User: The target is an EthD domain-containing protein from Chaetothyriales.

Target sequence: MTFHVQVLYPNDEGAKFDLDYYVKTHMPLVVEKWSKYGLKGYNVTEYKPGPDGAKPKYSTSGTLIWDKPEDVQTAMGSGDDAAAIFGDIPNFSNVQPIILSGPIVDSK

Starting minibinder: QEEEEFLELFEDFGGSREFQEALKKILRKLLKKHHHHKKKKKKKLAFIARFMKQFFKTINNYLRQQ

In silico complex, binder last:
Amino acid sequence: MTFHVQVLYPNDEGAKFDLDYYVKTHMPLVVEKWSKYGLKGYNVTEYKPGPDGAKPKYSTSGTLIWDKPEDVQTAMGSGDDAAAIFGDIPNFSNVQPIILSGPIVDSK
Amino acid sequence: QEEEEFLELFEDFGGSREFQEALKKILRKLLKKHHHHKKKKKKKLAFIARFMKQFFKTINNYLRQQ
């Protein structure tokens, strides 16, 4: 079953996130290195204030869409490819993520 | 010694021995790549290792419950 991994970047005071780098450099790198392990695509969402004008709890979400959950495990074991991806993270974020995962149960 | 400190963070993880060894290889490569300035590198590698730990823990917990 198609599997969804969502990486949410907290927007607490002091958080820094370089969205331009993330979109133009990091996510292309992820696709380059992990498409051969069943990564099918991604979405990047920039969150905006809601109706009350309050700062969103998360600034950005990166969503990775996989053929199946076992492919994520394989991709994480990919040696130099995984090292390139994880080693790049400090270039765009100073915050630890919240990671959510699960099967995609419906889409259109 | 730095390698041993980071590798201890992963001993409590679930998953197959092969999977845990793959994660250790990734951390070893990252430690070698960032060898130049020890203090700044230690903070950067700790950040990366914690990020990896969250990612691995999330996926491994899901697969274990299947």
């Amino acid at each position: 079953m198609t599997f969804h991994v969502q990486v949410l970047y907290p927007n607490d005071e002091g958080a820094k996130f370089d969205l331009d780098y993330y979109v133009k450099t990091h996510m292309p790198l992820v696709v380059e290195k992990w498409s051969k392990y069943g990564l099918k695509g991604y979405n990047v969402t920039e969150y905006k204030p809601g109706p009350d004008g309050a700062k969103p709890k998360y600034s950005t979400s990166g969503t990775l869409i996989w053929d199946k959950p076992e492919d994520v495990q394989t991709a994480m074991g990919s040696g130099d490819d995984a090292a390139a991806i994880f080693g790049d993270i400090p270039n765009f974020s100073n915050v630890q993520p919240i990671i959510l995962s699960g099967p995609i149960v419906d889409s259109k | 010694q730095e390698e041993e400190e980071f590798l201890e963070l992963f001993e409590d993880f679930g998953g197959s021995r092969e999977f845990q060894e793959a994660l250790k290889k990734i951390l070893r490569k990252l430690l070698k790549k960032h060898h130049h300035h020890k203090k700044k590198k230690k903070k950067k590698l700790a950040f990366i290792a914690r990020f990896m730990k969250q990612f691995f823990k999330t996926i491994n917990n899901y697969l274990r419950q299947q």

Reply: All the structures and binding outcomes here are computed, not measured.

User: The first trial makes the replacements F19E, I26E and F55I. Binder F19 touches target M76, I26 touches target A82 and A83, and F55 lies against target V5, V72, M76, F86 and I99. Does this reduce binding?

Reply: Yes, predicted binding falls sharply, and no reliable bound structure emerges. The glutamates probably put charge against a greasy surface, though their effect can't be separated from that of F55I. The starting design remains the baseline.

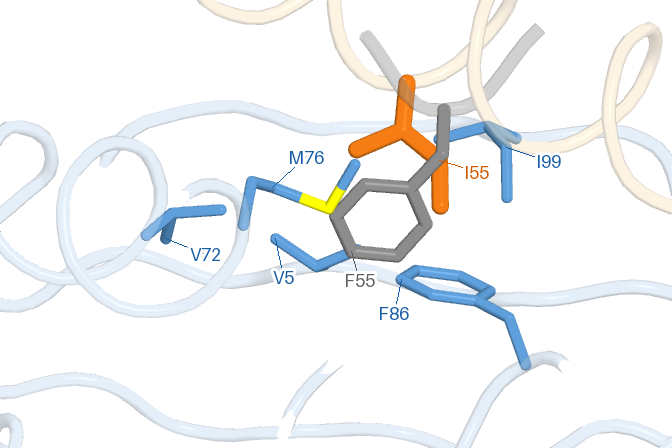
F55I near target V5, V72, M76, F86 and I99, with the old side chain gray, the new one orange and target residues blue. The close-ups each come from a single predicted structure, whose polar contacts are dashed; the text follows the consensus of the predictions, so the two can differ.

User: Next come L30F, R50H and F51D. Binder L30 touches target A83, and R50 touches target Q96. F51 meets target Y9, F86, I89 and P97, and its backbone hydrogen-bonds to Q96. Is this variant a stronger binder than the baseline?

Reply: No, it is predicted to be far weaker, with no dependable placement on the target. I suspect F51D most, since it puts a small, charged group where an aromatic ring sat among hydrophobic neighbors.

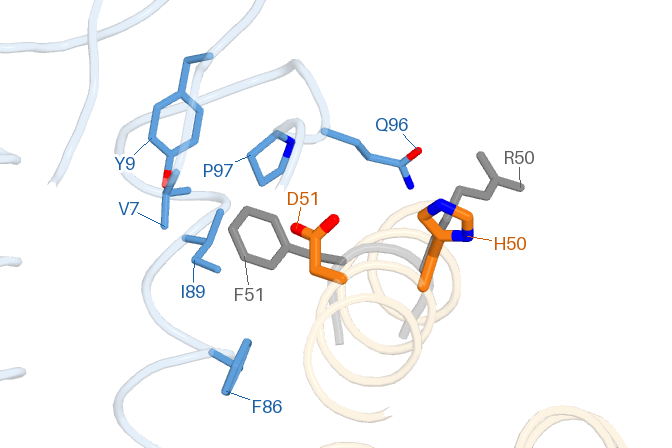
F51D and R50H with target V7, Y9, F86, I89, Q96 and P97.

User: Take L30M, F55L and T58M. Binder L30 rests on target A83, F55 on the hydrophobic patch around target M76, and T58 on target I99. Is this an upgrade?

Reply: No, it's a predicted sideways move, so the baseline stays. M30 has no lasting contact, L55 keeps target M76, F86 and I99, and M58 reaches target S101 as well as I99. Position 55 apparently doesn't need a ring.

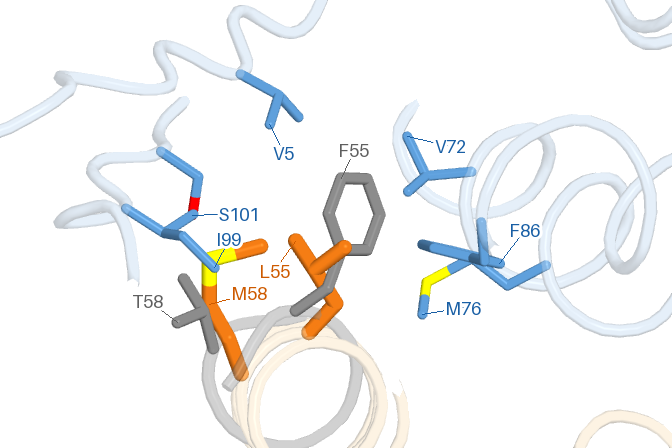
F55L and T58M with target V5, V72, M76, F86, I99 and S101.

User: Binder I48 touches target F86 and P90, R50 touches target Q96, and I59 touches target V72. Do I48F, R50N and I59Y make the binder stickier?

Reply: No, it is predicted to be much less sticky, and its position on the target becomes uncertain. Rings at 48 and 59 may be too bulky for the spaces the isoleucines occupied.

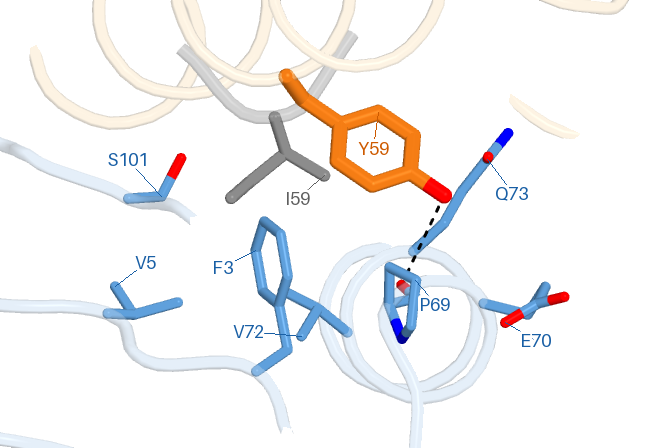
I59Y with target F3, V5, P69, E70, V72, Q73 and S101.

User: Binder F19 contacts target M76, K29 forms a salt bridge with target D80, and F55 covers the hydrophobic patch. Do F19Y, K29H and F55Y help or hurt?

Reply: They hurt predicted binding. Y19 loses steady contact, H29 trades the salt bridge for contact with target A83, and Y55 keeps the patch except for target V72. The lost contacts could be responsible, as could a hydroxyl in nonpolar surroundings.

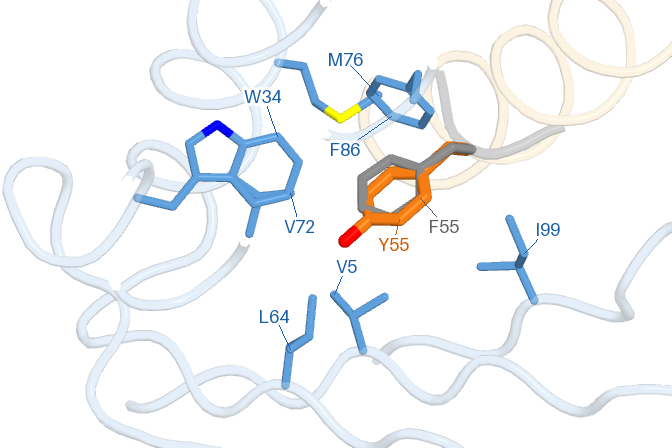
F55Y with target V5, W34, L64, V72, M76, F86 and I99.

User: With F55M alone, replacing the ring that touches target V5, V72, M76, F86 and I99, is binding tighter or looser?

Reply: Neither; it is expected to bind about as well, and the baseline is unchanged. M55 retains that patch apart from V72, and binder Q54 gains a hydrogen bond to the backbone of target P97. A flexible hydrophobic chain seems an adequate substitute.

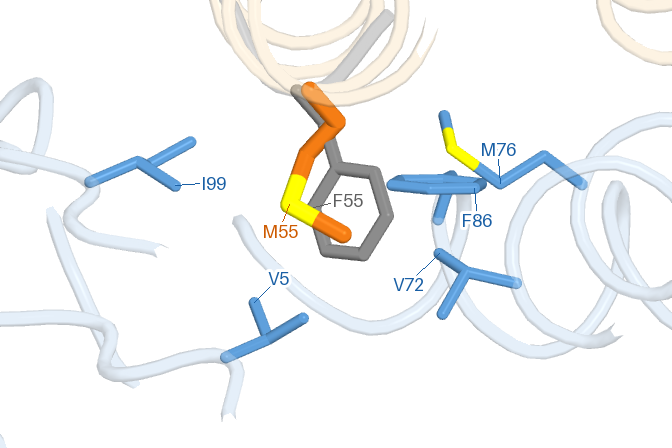
F55M with target V5, V72, M76, F86 and I99.

User: Now K29M, K44F and F56Y. Binder K29 pairs with target D80, K44 touches target P90, and F56 touches target M76. Does this reduce binding?

Reply: Yes, the prediction is weaker. F44 and Y56 keep those partners, while M29 moves to target A83 and A84. The salt bridge goes, as do the backbone hydrogen bonds from binder F47 and F51 to target Q96. Those losses plausibly explain the decline.

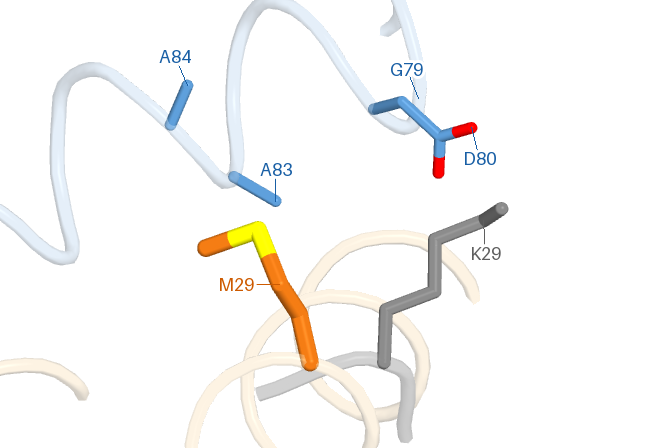
K29M with target G79, D80, A83 and A84.

User: Consider K29I, F47H and F55M. Binder K29 pairs with target D80, and F55 sits on the patch. F47 touches target I89, P90 and N94 through Q96, with a backbone hydrogen bond to Q96. Is this a stronger binder?

Reply: Yes, it is predicted to be stronger and becomes the baseline. I29 lies against target G79, D80 and A83, and M55 against target V5, M76 and I99. H47 keeps the backbone bond and adds hydrogen bonds to target Q96 and the backbone of S93. A polar ring seems suited to this loop, and the old salt bridge appears dispensable. Since F55M alone was neutral, the gain likely involves H47, I29 or both.

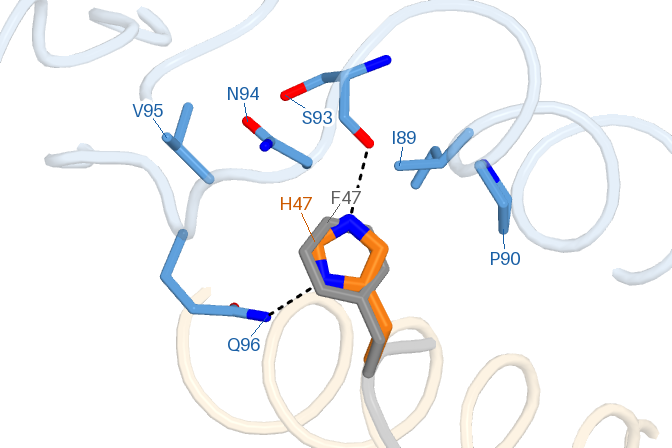
F47H with target I89, P90, S93, N94, V95 and Q96.

User: Binder K25 touches target G79, M55 touches target V5, M76 and I99, and Y62 touches target F3, P69 and P103. Are K25R, M55E and Y62L an upgrade?

Reply: No, they're a large predicted downgrade, leaving no convincing complex. Burying a glutamate in the hydrophobic patch is probably costly, and losing the ring at binder position 62 may add to that.

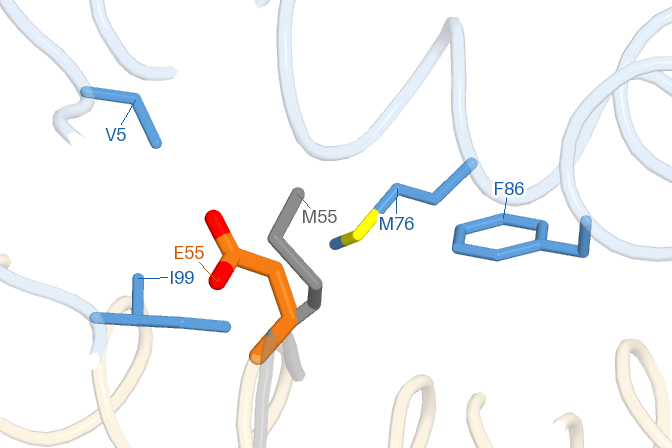
M55E, with the variant laid onto the earlier design's pose, near target V5, M76, F86 and I99.

User: Binder T58 rests on target I99. Does T58V make the binder stickier?

Reply: No, it is modelled as about equally sticky and isn't kept. V58 also rests on target I99. The two side chains are similar in shape, so the hydroxyl seems to matter little.

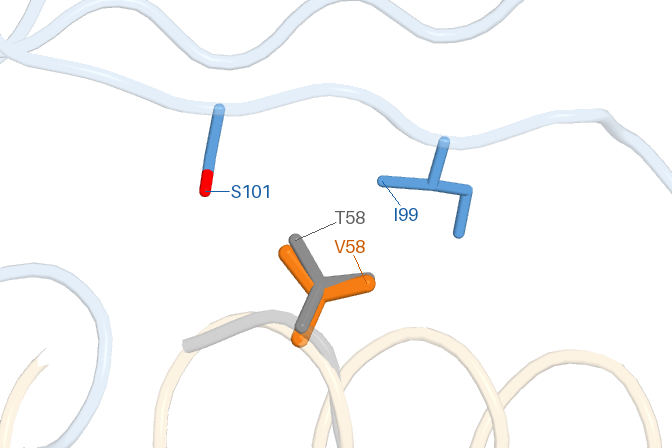
T58V with target I99 and S101.

User: Binder I29 touches target G79, D80 and A83. Q54 hydrogen-bonds to target Q96 and the P97 backbone, and M55 touches target V5, M76 and I99. Do I29L, Q54I and M55G help or hurt?

Reply: Neither, by prediction, so the baseline stands. L29 keeps target D80 and A83, I54 lies against target P97 and I99, and G55 only grazes the patch. I54 may compensate for the missing side chain, but bulk at 55 appears not to be essential.

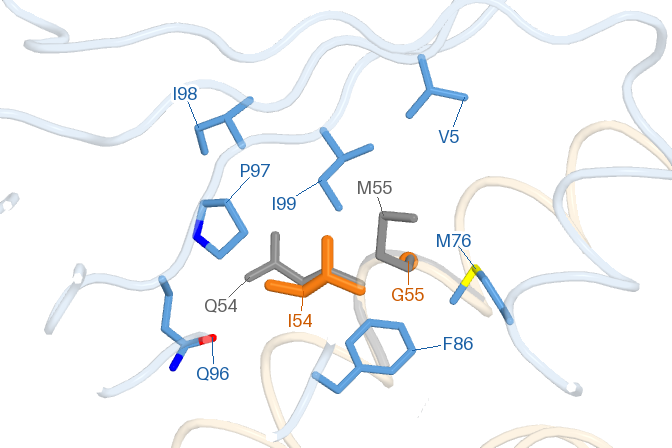
Q54I and M55G with target V5, M76, F86, Q96, P97, I98 and I99.

User: Next are F13P, I26V and T58V. Binder F13 is in a loop with no lasting target contact, I26 touches target A82, A83 and F86, and T58 touches target I99. Is binding tighter or looser?

Reply: Tighter, in the prediction, and all three enter the baseline. P13 stays off the target, V26 meets target G77, G79, A82 and A83, and V58 adds target S101. Binder F19 now contacts target Q73 and M76, and binder A22 reaches target G77. The smaller valine at 26 may let its helix settle closer. T58V alone was neutral, but a contribution from the proline can't be excluded.

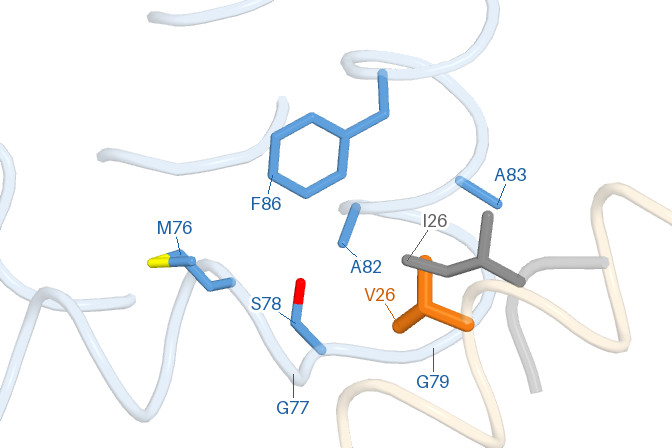
I26V with target M76, G77, S78, G79, A82, A83 and F86.

User: Binder F19 touches target Q73 and M76, A22 touches target G77, and I48 touches target F86, G87 and P90. Do F19N, A22L and I48F reduce binding?

Reply: Yes, predicted binding drops steeply, with no trustworthy bound arrangement. L22 and F48 may both crowd places where the target's backbone lies close. I48F also appeared in an earlier large loss, though again with other replacements.

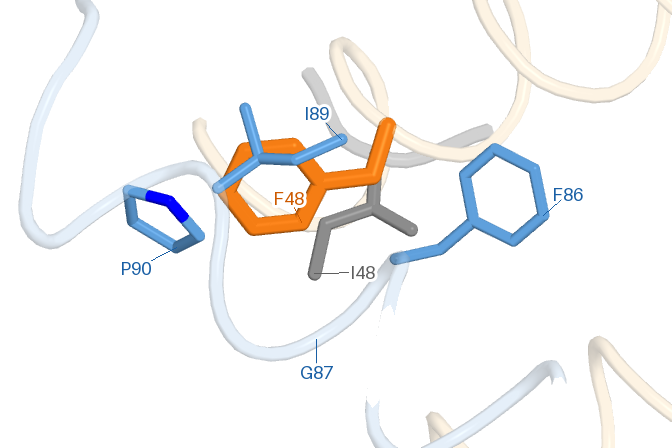
I48F with target F86, G87, I89 and P90.

User: What about F19H, K44H and I48S? Binder F19 touches target Q73 and M76, K44 touches target P90, and I48 touches target F86, G87 and P90. Is this a stronger binder?

Reply: No, it is predicted to be equivalent and isn't adopted. H19 hydrogen-bonds to target Q73, H44 stays on target P90, and S48 hydrogen-bonds to the backbone of target F86. These bonds may offset lost hydrophobic contact, and position 48 seems to accept shrinking more readily than growing.

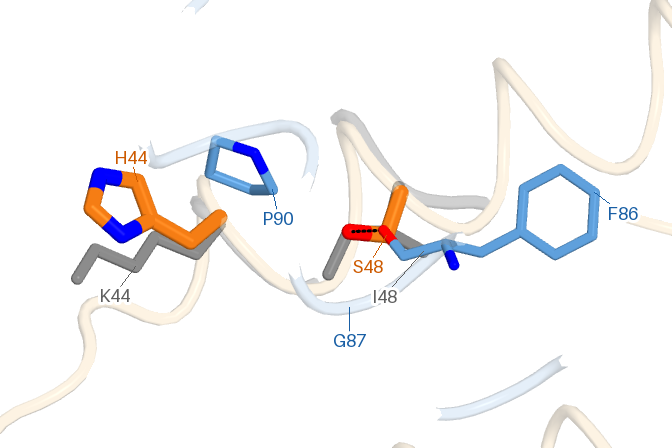
I48S and K44H with target F86, G87 and P90.

User: Binder G14 is a loop residue without steady target contact. Is G14N an upgrade?

Reply: No, the prediction is a sideways move, and glycine stays. N14 is also clear of the target, and asparagine can often adopt the backbone shapes glycine takes in loops.

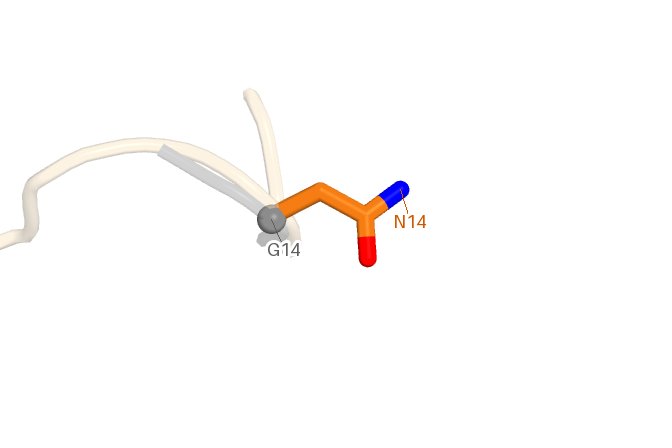
G14N, with no target residue close enough to be drawn.

User: Binder N60 is in the last helix and has no consistent target contact. Does N60Y make the binder stickier?

Reply: No, it is predicted to be less sticky. Y60 just brushes target Q73, while binder H47 loses target P90 and binder I59 loses target M76. The ring may shift the helix, but the contacts don't settle the cause.

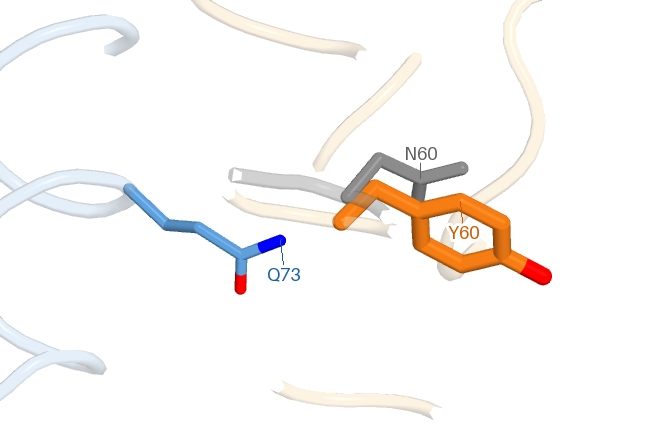
N60Y with target Q73.

User: Binder H34 sits in a loop with no regular target contact. Does H34M help or hurt?

Reply: It helps predicted binding and joins the baseline. M34 makes no steady contact either, but neighboring binder K33 gains a salt bridge with target D80. The effect is probably indirect, perhaps through repositioning the end of that helix.

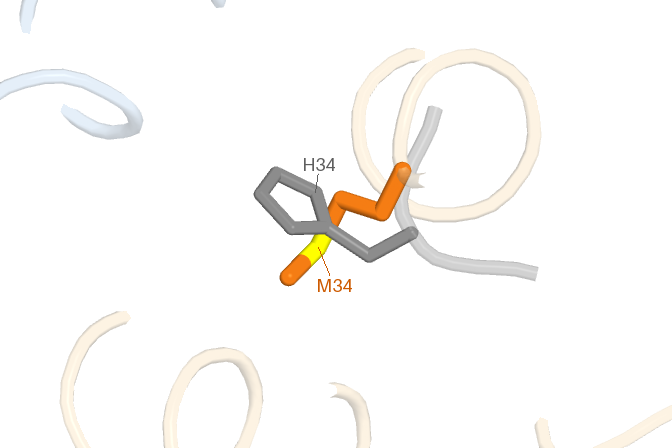
H34M, with no target residue near enough to be shown.

User: Binder V26 touches target G77, G79, A82 and A83, and M52 touches target F86. F51 touches target Y9, I89 and P97, with a backbone bond to Q96. With V26N, F51A and M52W, is binding tighter or looser?

Reply: Much looser, according to the prediction, so the baseline stays. N26 hydrogen-bonds to the backbone of target G77 but leaves A82 and A83. A51 keeps its backbone bond but loses target Y9 and I89, and W52 touches target M76 and F86. Binder F19, A22 and L23 also lose contacts. Lost hydrophobic packing at 26 and 51 is a likely cause, and the bulky tryptophan may push the neighboring helix away.

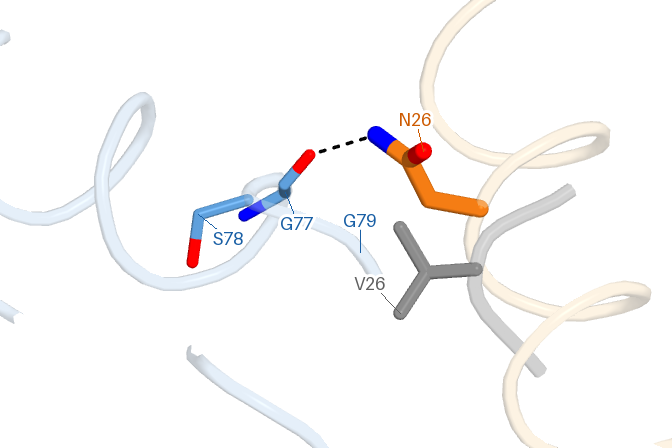
V26N, with the old binder laid onto the new pose, near target G77, S78 and G79.

User: Which design is best overall, and what does this target want?

Reply: The best carries F13P, I26V, K29I, H34M, F47H, F55M and T58V, and is predicted to bind far better than the starting design.

Final sequence: QEEEEFLELFEDPGGSREFQEALKKVLRILLKKMHHHKKKKKKKLAHIARFMKQMFKVINNYLRQQ

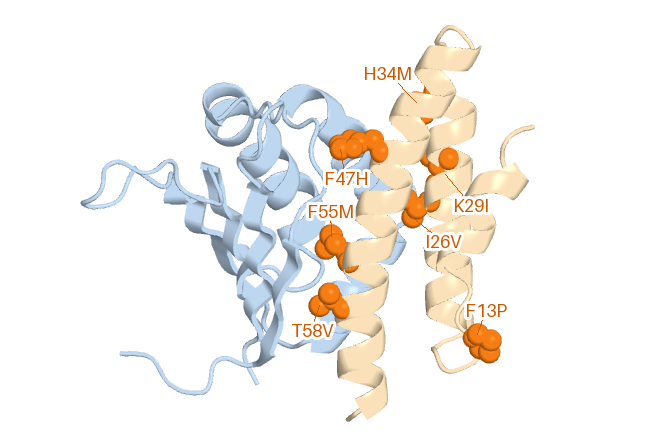
The final complex, with the target pale blue, the binder pale orange and side chains that differ from the start as orange spheres.

The predictions favor a mostly hydrophobic face on two binder helices, though grouped replacements leave many individual preferences inferred. On one helix, they favor small A22 and V26 against the target's G77 to A83 stretch, I29 beside them, and K33 pairing with target D80. On the other, they favor H47 hydrogen-bonding to the target's S93 to Q96 loop and the F51 ring against target Y9, I89 and P97. Binder M55 and V58 cover target I99, although 55 tolerates several nonpolar sizes. Binder I59, Y62 and L63 extend the interface around target P69 and V72.

The predictions argue against charge at binder positions 26, 51 and 55, polar residues at 26, and removing the ring at 51. They also disfavor added bulk at 22, 48 and 59, and tyrosine at 60.